Designing a nanobody against a dinitrogenase iron-molybdenum cofactor biosynthesis domain-containing protein

Target sequence: MKVCIPTEGEGGIDAPVGQHFGRVPTYTIVDLDTNEVEVTQNTSEHMGGVGLPPEFISKTGTHVMLCGGLGPKAVTMFEQFGIDVFVGAAGTVRDAIEAWQQGKLMEATDENACREHRHH

Starting nanobody, numbered sequentially along the chain: QVQLQESGGGLVQAGGSLRLSCAASGRGALIFTMGWYRQAPGKERELVATIKLSGTTDYADSVRGRFTIARDNAKNTVYLQMNSLNPEDTAVYYCNAIVVFGRSARSVDYWGQGTQVTVSS

The two are predicted to dock like this:
């Protein structure tokens, strides 16, 4: 099972979770079965590359996305790619995974994402 | 630093059961794999059971069907339920944890001090 977290700077298990899931320099991908941590540069169009961030992330083999928040269009795209998204991630990658494993993060759905983003 | 504290060992008659616990402590530690190893007198330490952060388990053939490993991620605690014990299960049981630090997948193994399990015939 691969978990993806948008990260600031060079990424890694101790890197801060990025505030905007699509406007981060890196994505940190953690394989919960192999103990591998991989950092991928964000080459999506939001960072001067090509393709929308959900399309970019779908190519990494990610099963779960942990982020601070996202809009309903992005939720729909992740659902189309079969990627589960959880919101409310904060602190480091380590903090986000721990919170998710403890059931402290909320899954983003079309209904949920609309309500959460109205409260920006 | 991660510290591992085992409990639940002791003396039990053959056919009996014991439940071992191992609590991991340490600020900011994300523990990927936890497990139990054992070492009988005059033998090498051997794997008993592991459980990954994903929940995937693995067992040594000698304990499969008798032992069950479970994990409470909220408490960073692993449990080993040992049923149908026989004298060959007599050993010191060690808790193991694999922790990842830093940017890359650099893993570090941590070990408990061990807890004695003695199964009388």
């Amino acid at each position: 099972m691969k978990v993806c977290i948008p990260t600031e700077g060079e990424g890694g298990i101790d890197a801060p979770v990025g505030q905007h899931f699509g406007r981060v320099p890196t994505y940190t991908i953690v394989d919960l079965d192999t103990n591998e941590v991989e950092v991928t540069q964000n080459t999506s169009e939001h960072m001067g590359g090509v393709g929308l961030p959900p399309e970019f992330i779908s190519k990494t083999g990610t099963h779960v996305m942990l982020c601070g928040g996202l809009g309903p269009k992005a939720v729909t795209m992740f659902e189309q790619f079969g990627i589960d998204v959880f919101v409310g991630a904060a602190g480091t990658v380590r903090d986000a995974i721990e919170a998710w494993q403890q059931g402290k993060l909320m899954e983003a759905t079309d209904e949920n994402a609309c309500r959460e983003h109205r409260h920006h | 630093q991660v510290q591992l504290q085992e409990s639940g060992g002791g003396l039990v008659q053959a056919g009996g059961s014991l439940r071992l616990s191992c609590a991991a402590s340490g600020r900011g530690a994300l523990i990927f794999t936890m497990g139990w190893y054992r070492q009988a007198p005059g033998k090498e330490r051997e794997l008993v059971a592991t459980i990954k952060l994903s929940g995937t388990t693995d067992y040594a053939d000698s304990v499969r069907g008798r032992f069950t490993i479970a994990r409470d991620n909220a408490k960073n605690t692993v449990y080993l339920q040992m049923n149908s014990l026989n004298p060959e299960d007599t050993a010191v049981y060690y808790c193991n944890a694999i922790v990842v630090f830093g940017r890359s997948a650099r893993s570090v193994d941590y070990w408990g001090q061990g807890t004695q399990v003695t199964v009388s015939s």

All structures and changes in binding described here come from computation, and none has been checked by experiment.

Trial 1. What does S54->R, in the binder's CDR2, do to the starting design?

Prediction: The variant scores below the starting design, which stays in place. Neither can be positioned reliably on the target, so there are no trustworthy contacts to explain why the long, charged side chain fares worse.

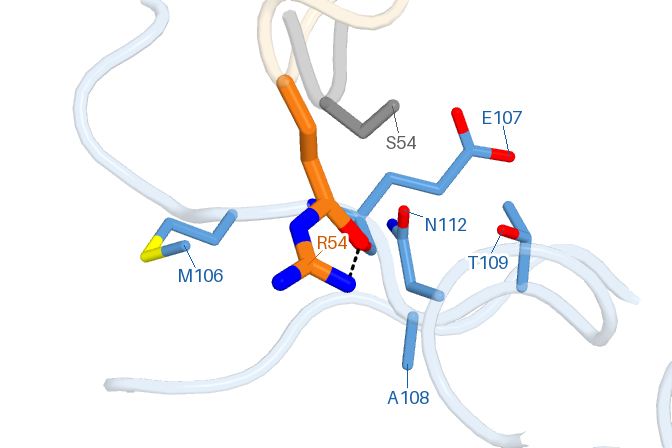
S54->R near target M106, E107 and N112, with the old binder overlaid on the new pose; close-ups show the old side chain in gray, the new in orange and target residues in blue. Only one of the repeated predictions is pictured each time, with dashes for its possible hydrogen bonds; the text follows the consensus of the predictions, so the two can differ.

Trial 2. How does S54->V fare at the same position?

Prediction: It is a poorer predicted binder and is dropped. Valine replaces a hydroxyl with a branched, nonpolar group, but the pose remains too uncertain to show why that matters.

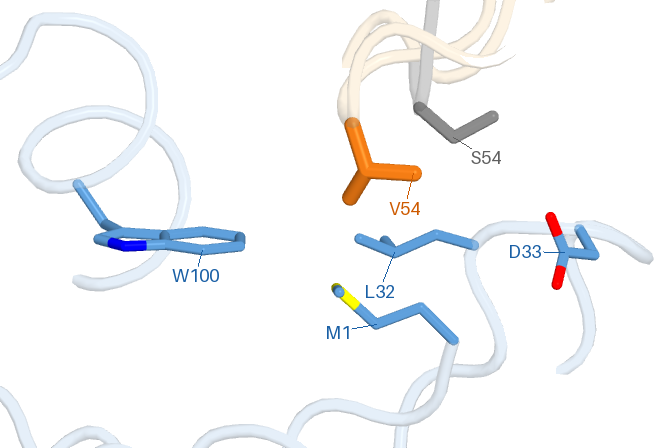
S54->V with target M1, L32, D33 and W100.

Trial 3. What follows from G28->R in CDR1?

Prediction: The modelled interface improves, and this becomes the best design so far. A credible pose now appears, in which the binder's R28 forms salt bridges with target D95 and E98 and lies against R94 on the same helix. Reaching two acidic groups, which glycine cannot do, probably outweighs the like charge of R94.

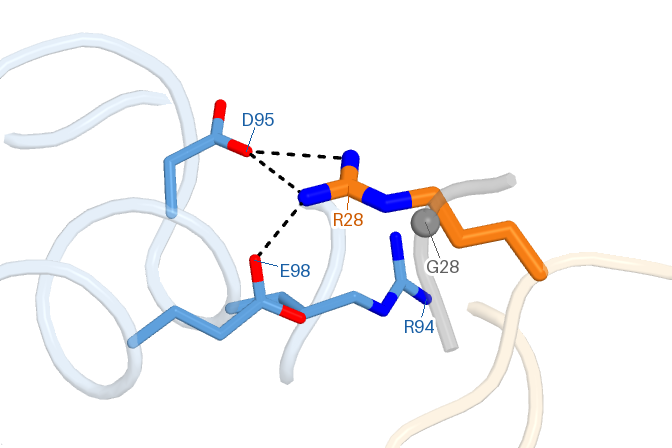
G28->R with target R94, D95 and E98.

Trial 4. How does the design respond to F32->D, also in CDR1?

Prediction: It scores far below the best design so far, and F32 stays. The binder's aromatic ring rests on V30, N35 and V37 in the target's strands, whereas the aspartate variant has no dependable pose. A short, charged side chain is probably a poor cover for two valines.

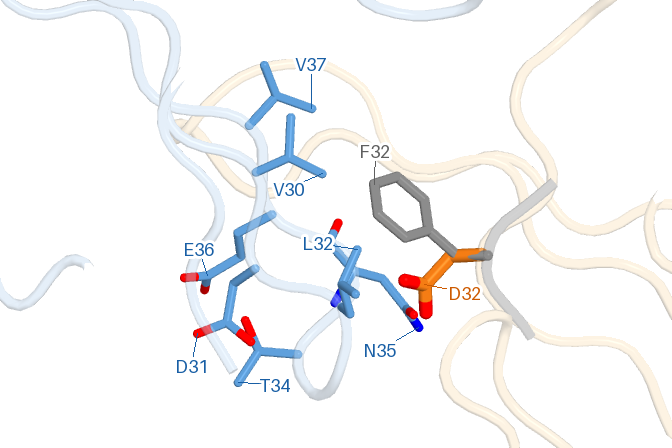
F32->D overlaid on the earlier pose, with target V30, N35 and V37.

Trial 5. What is the effect of G102->R in CDR3?

Prediction: The modelled interface deteriorates sharply, so the glycine is kept. The binder's G102 uses its backbone to hydrogen bond with the backbone of target I13 and with D14. With arginine, the placement becomes uncertain. The side chain may crowd this close approach or disfavor a bend that glycine allows.

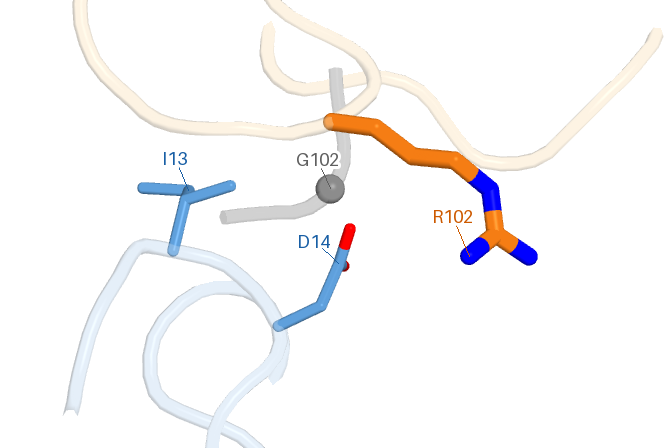
G102->R with target I13 and D14.

Trial 6. What about R103->Y, one position along?

Prediction: This is a much poorer predicted binder and is set aside. The binder's R103 makes a salt bridge with target E10, which neutral tyrosine cannot form, and the variant loses its well-defined pose. Either the missing charge or the rigid ring could be responsible.

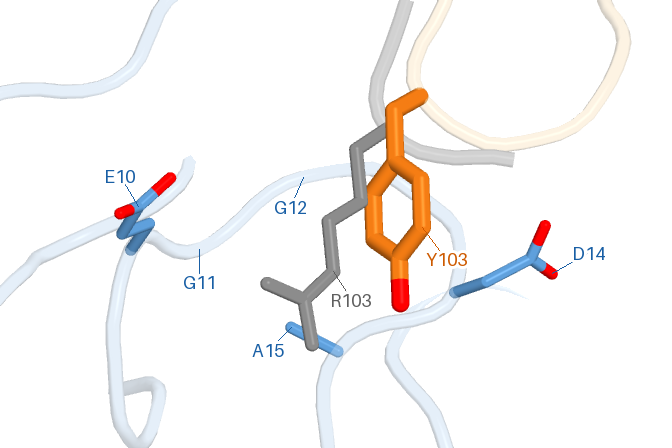
R103->Y with target E10, G11, G12, D14 and A15.

Trial 7. Where does V100->R, in CDR3, leave the design?

Prediction: It falls far below the best design so far, and V100 remains. The binder's valine nestles against target I13, a pairing of two nonpolar side chains. The arginine variant cannot be placed reliably, which suggests that this spot has little tolerance for extra length or charge.

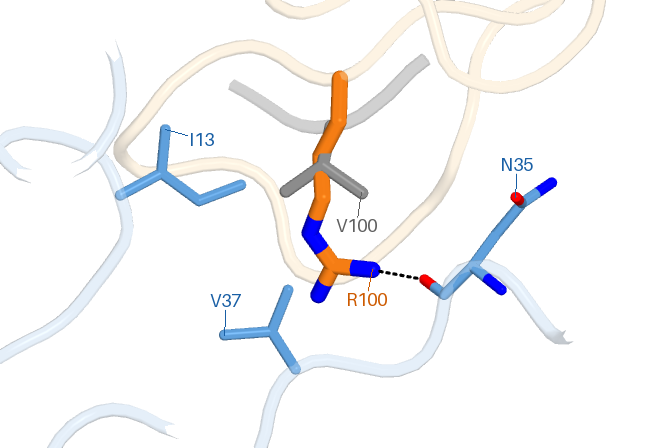
V100->R with target I13, N35 and V37.

Trial 8. How does R103->K compare?

Prediction: It scores about level with the best design so far, so R103 is retained. Lysine preserves the salt bridge to target E10. Set beside the tyrosine result, this suggests that a flexible, positive side chain suits the position in this design, whichever group carries the charge.

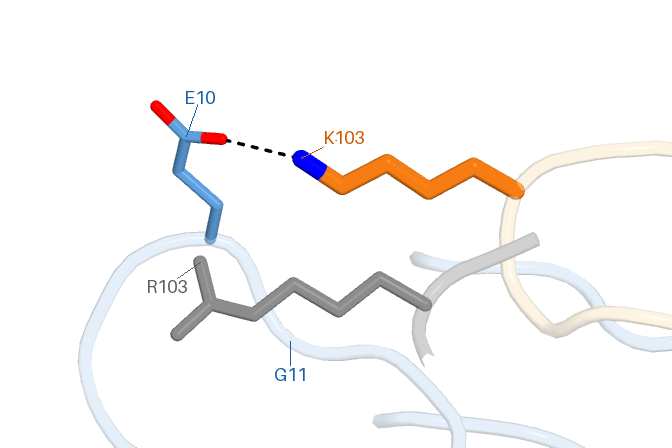
R103->K with target E10 and G11, the old binder overlaid on the new pose.

Trial 9. What comes of S107->A in CDR3?

Prediction: The variant is a better predicted binder, and A107 is carried forward alongside R28. The binder's serine has no consistent contact with the target, and alanine only grazes target N35. So light a touch hardly explains the gain; removing the hydroxyl may instead influence how the loop sits.

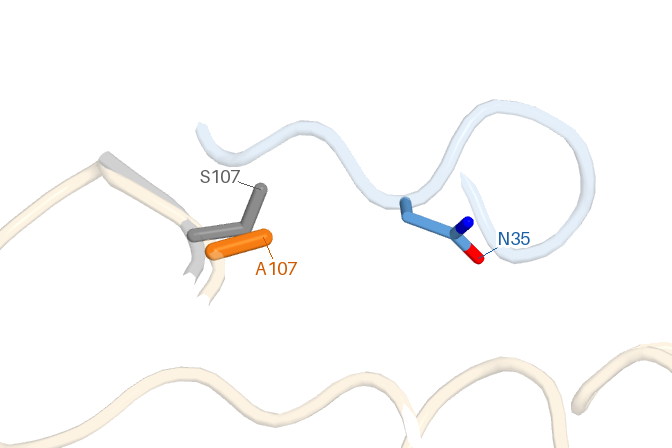
S107->A with target N35.

Trial 10. What happens with V99->A, in the same loop?

Prediction: It scores above the best design so far and takes its place. Neither valine nor alanine here makes lasting contact with the target, but the interface shifts elsewhere. The binder's R28 gains a salt bridge with target D14 and a backbone hydrogen bond with R94, and framework residue N73 settles against target Q101. Meanwhile, the binder's R103 loses its bridge to E10, so that bridge is evidently dispensable. The smaller side chain may act indirectly, by letting the binder adjust its seating.

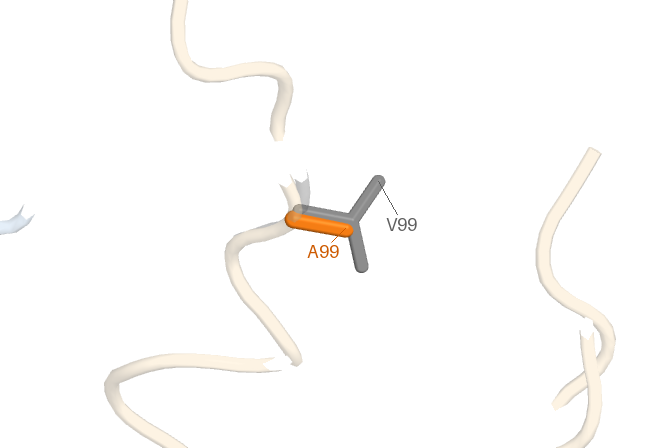
V99->A, with no target residue near enough to be drawn.

Trial 11. What does K52->R do in CDR2?

Prediction: The modelled interface is essentially no better or worse, and K52 stays. The binder's lysine lies against target D33; arginine keeps that contact and adds a salt bridge to it. An extra ion pair need not help, perhaps because its attraction is offset by the cost of shedding water.

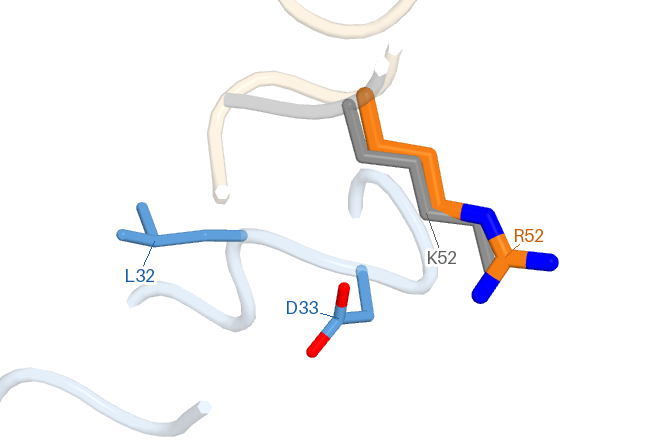
K52->R with target L32 and D33.

Trial 12. How does the neighboring mutation L53->T fare?

Prediction: The result is a far poorer predicted binder, which is discarded. The binder's L53 fits against target L32 and Q101, and its backbone hydrogen bonds to the backbone of L32. With threonine, no convincing pose emerges. A shorter, more polar side chain probably fills this space inadequately.

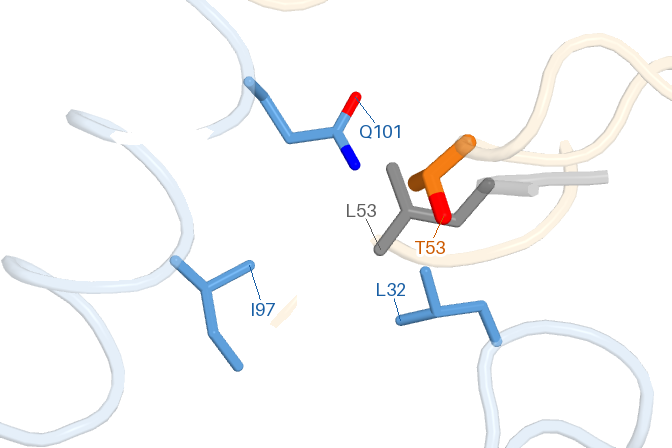
L53->T overlaid on the earlier pose, with target L32, I97 and Q101.

Trial 13. And what of L53->P?

Prediction: The modelled interface deteriorates greatly, leaving L53 in place. The pose is again uncertain. Proline lacks leucine's reach toward target L32 and Q101, and it also constrains the backbone and removes its NH, which could upset the hydrogen bond with L32.

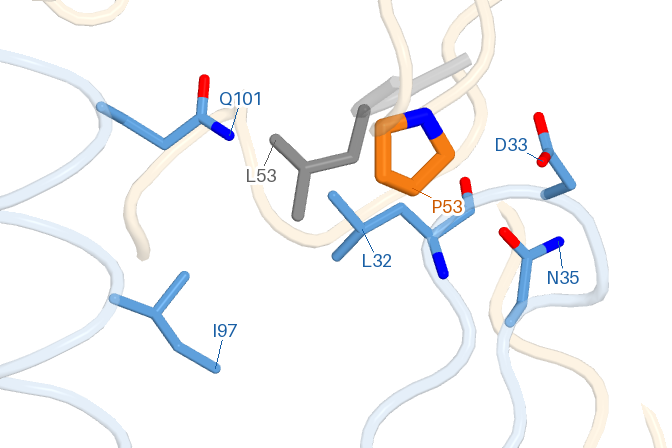
L53->P overlaid on the earlier pose, with target L32, D33, N35, I97 and Q101.

Trial 14. Back in CDR3, what does G102->L bring?

Prediction: It scores well below the best design so far, and G102 is kept. By now the binder's glycine only brushes target I13 and D14, yet leucine leaves the design without a reliable pose. Since charged and nonpolar replacements both fare badly, the likely issue is space or backbone freedom.

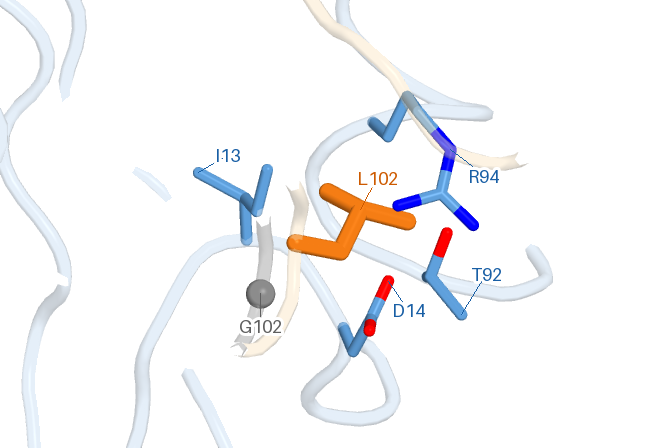
G102->L overlaid on the earlier pose, with target I13, D14, T92 and R94.

Trial 15. How does R28->L affect the design?

Prediction: It is a poorer predicted binder, so R28 stays. Arginine supplies the salt bridge to target D14, along with close packing and a backbone hydrogen bond to R94. Leucine merely skims I13, D14 and R94. Losing those interactions appears to cost more than is gained by removing a positive charge beside R94.

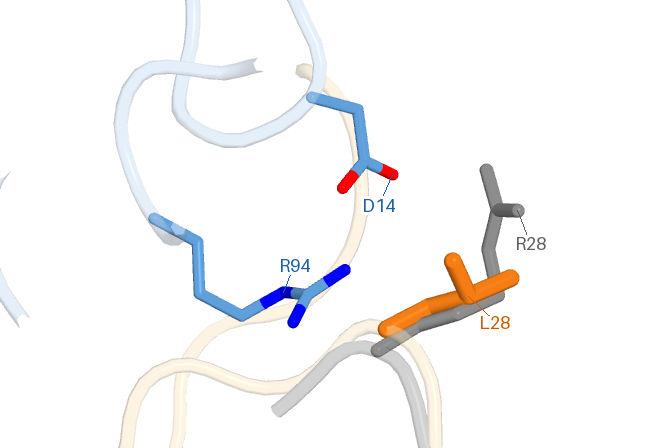
R28->L with target D14 and R94.

Trial 16. What is the outcome of L53->W?

Prediction: The variant drops far below the best design so far and is not adopted. Leucine's contacts with target L32 and Q101 give way to an unsettled pose. Tryptophan is hydrophobic but much bulkier; together with threonine and proline, it suggests that this site selects for leucine's size and shape.

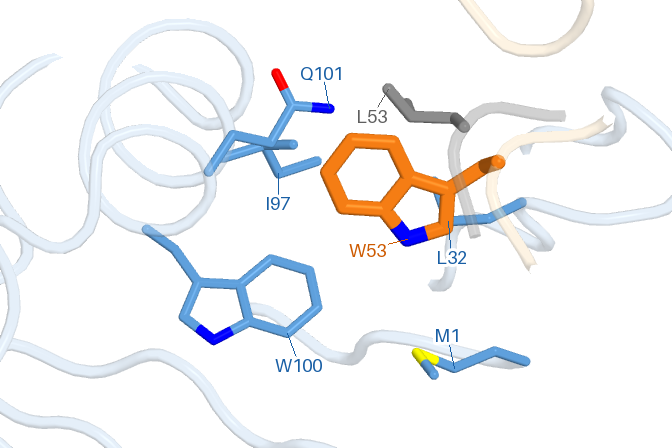
L53->W with target M1, L32, I97, W100 and Q101.

Trial 17. What does F32->L do in CDR1?

Prediction: The modelled interface deteriorates, and F32 is retained. Of phenylalanine's target partners V30, N35 and V37, leucine keeps only N35. The binder's K52 gains a hydrogen bond to the backbone of target D33, without making up the difference. The setback is milder than with aspartate, suggesting that nonpolar character helps but the broad ring is needed to span both valines.

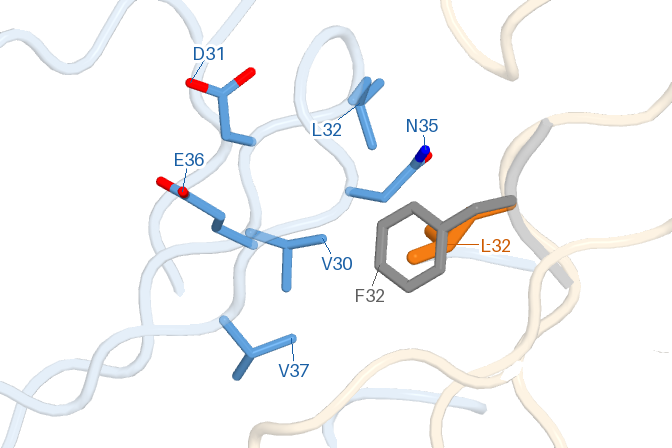
F32->L with target V30, N35 and V37.

The best design overall carries G28->R + V99->A + S107->A. It is a far better predicted binder than the starting nanobody, although confidence in its modelled interface is only moderate.

Final sequence: QVQLQESGGGLVQAGGSLRLSCAASGRRALIFTMGWYRQAPGKERELVATIKLSGTTDYADSVRGRFTIARDNAKNTVYLQMNSLNPEDTAVYYCNAIAVFGRSARAVDYWGQGTQVTVSS

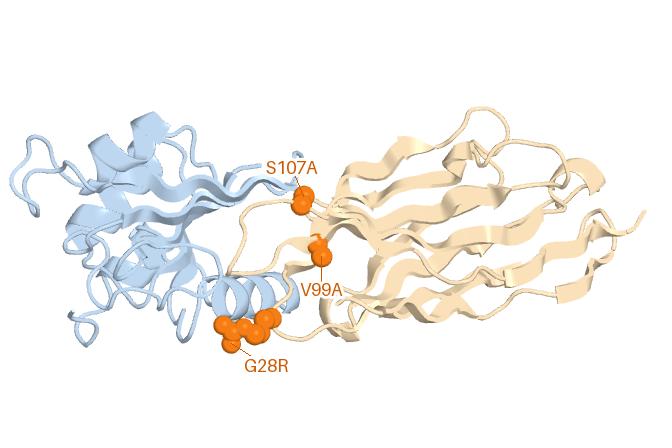
The final complex, with the target in pale blue, the binder in pale orange and the side chains that differ from the start as orange spheres.

What does this target want from a binder? The predictions favor an aromatic ring at binder position 32 across target V30, N35 and V37, leucine at 53 against target L32 and Q101, and arginine at 28 within reach of acidic groups, here target D14. In CDR3 they favor glycine at 102, valine over arginine at 100, and alanine at 99 and 107, where the benefit seems indirect. Lysine and arginine do about equally well at 52 and, where tested, at 103.

Other binder residues complete the modelled interface. S54 touches target L32 and hydrogen bonds to D33, L30 meets I13 and I97, T33 and I98 engage N35, and framework N73 and A74 lie against Q101 and Q102. Of these, only S54 is varied, and only before a reliable pose exists.

The predictions argue against charge at the nonpolar contacts of positions 32 and 100, bulk at 102, tyrosine at 103, leucine at 28 or 32, and shorter or much larger side chains at 53. Here they favor preserving a close fit over simply adding contacts.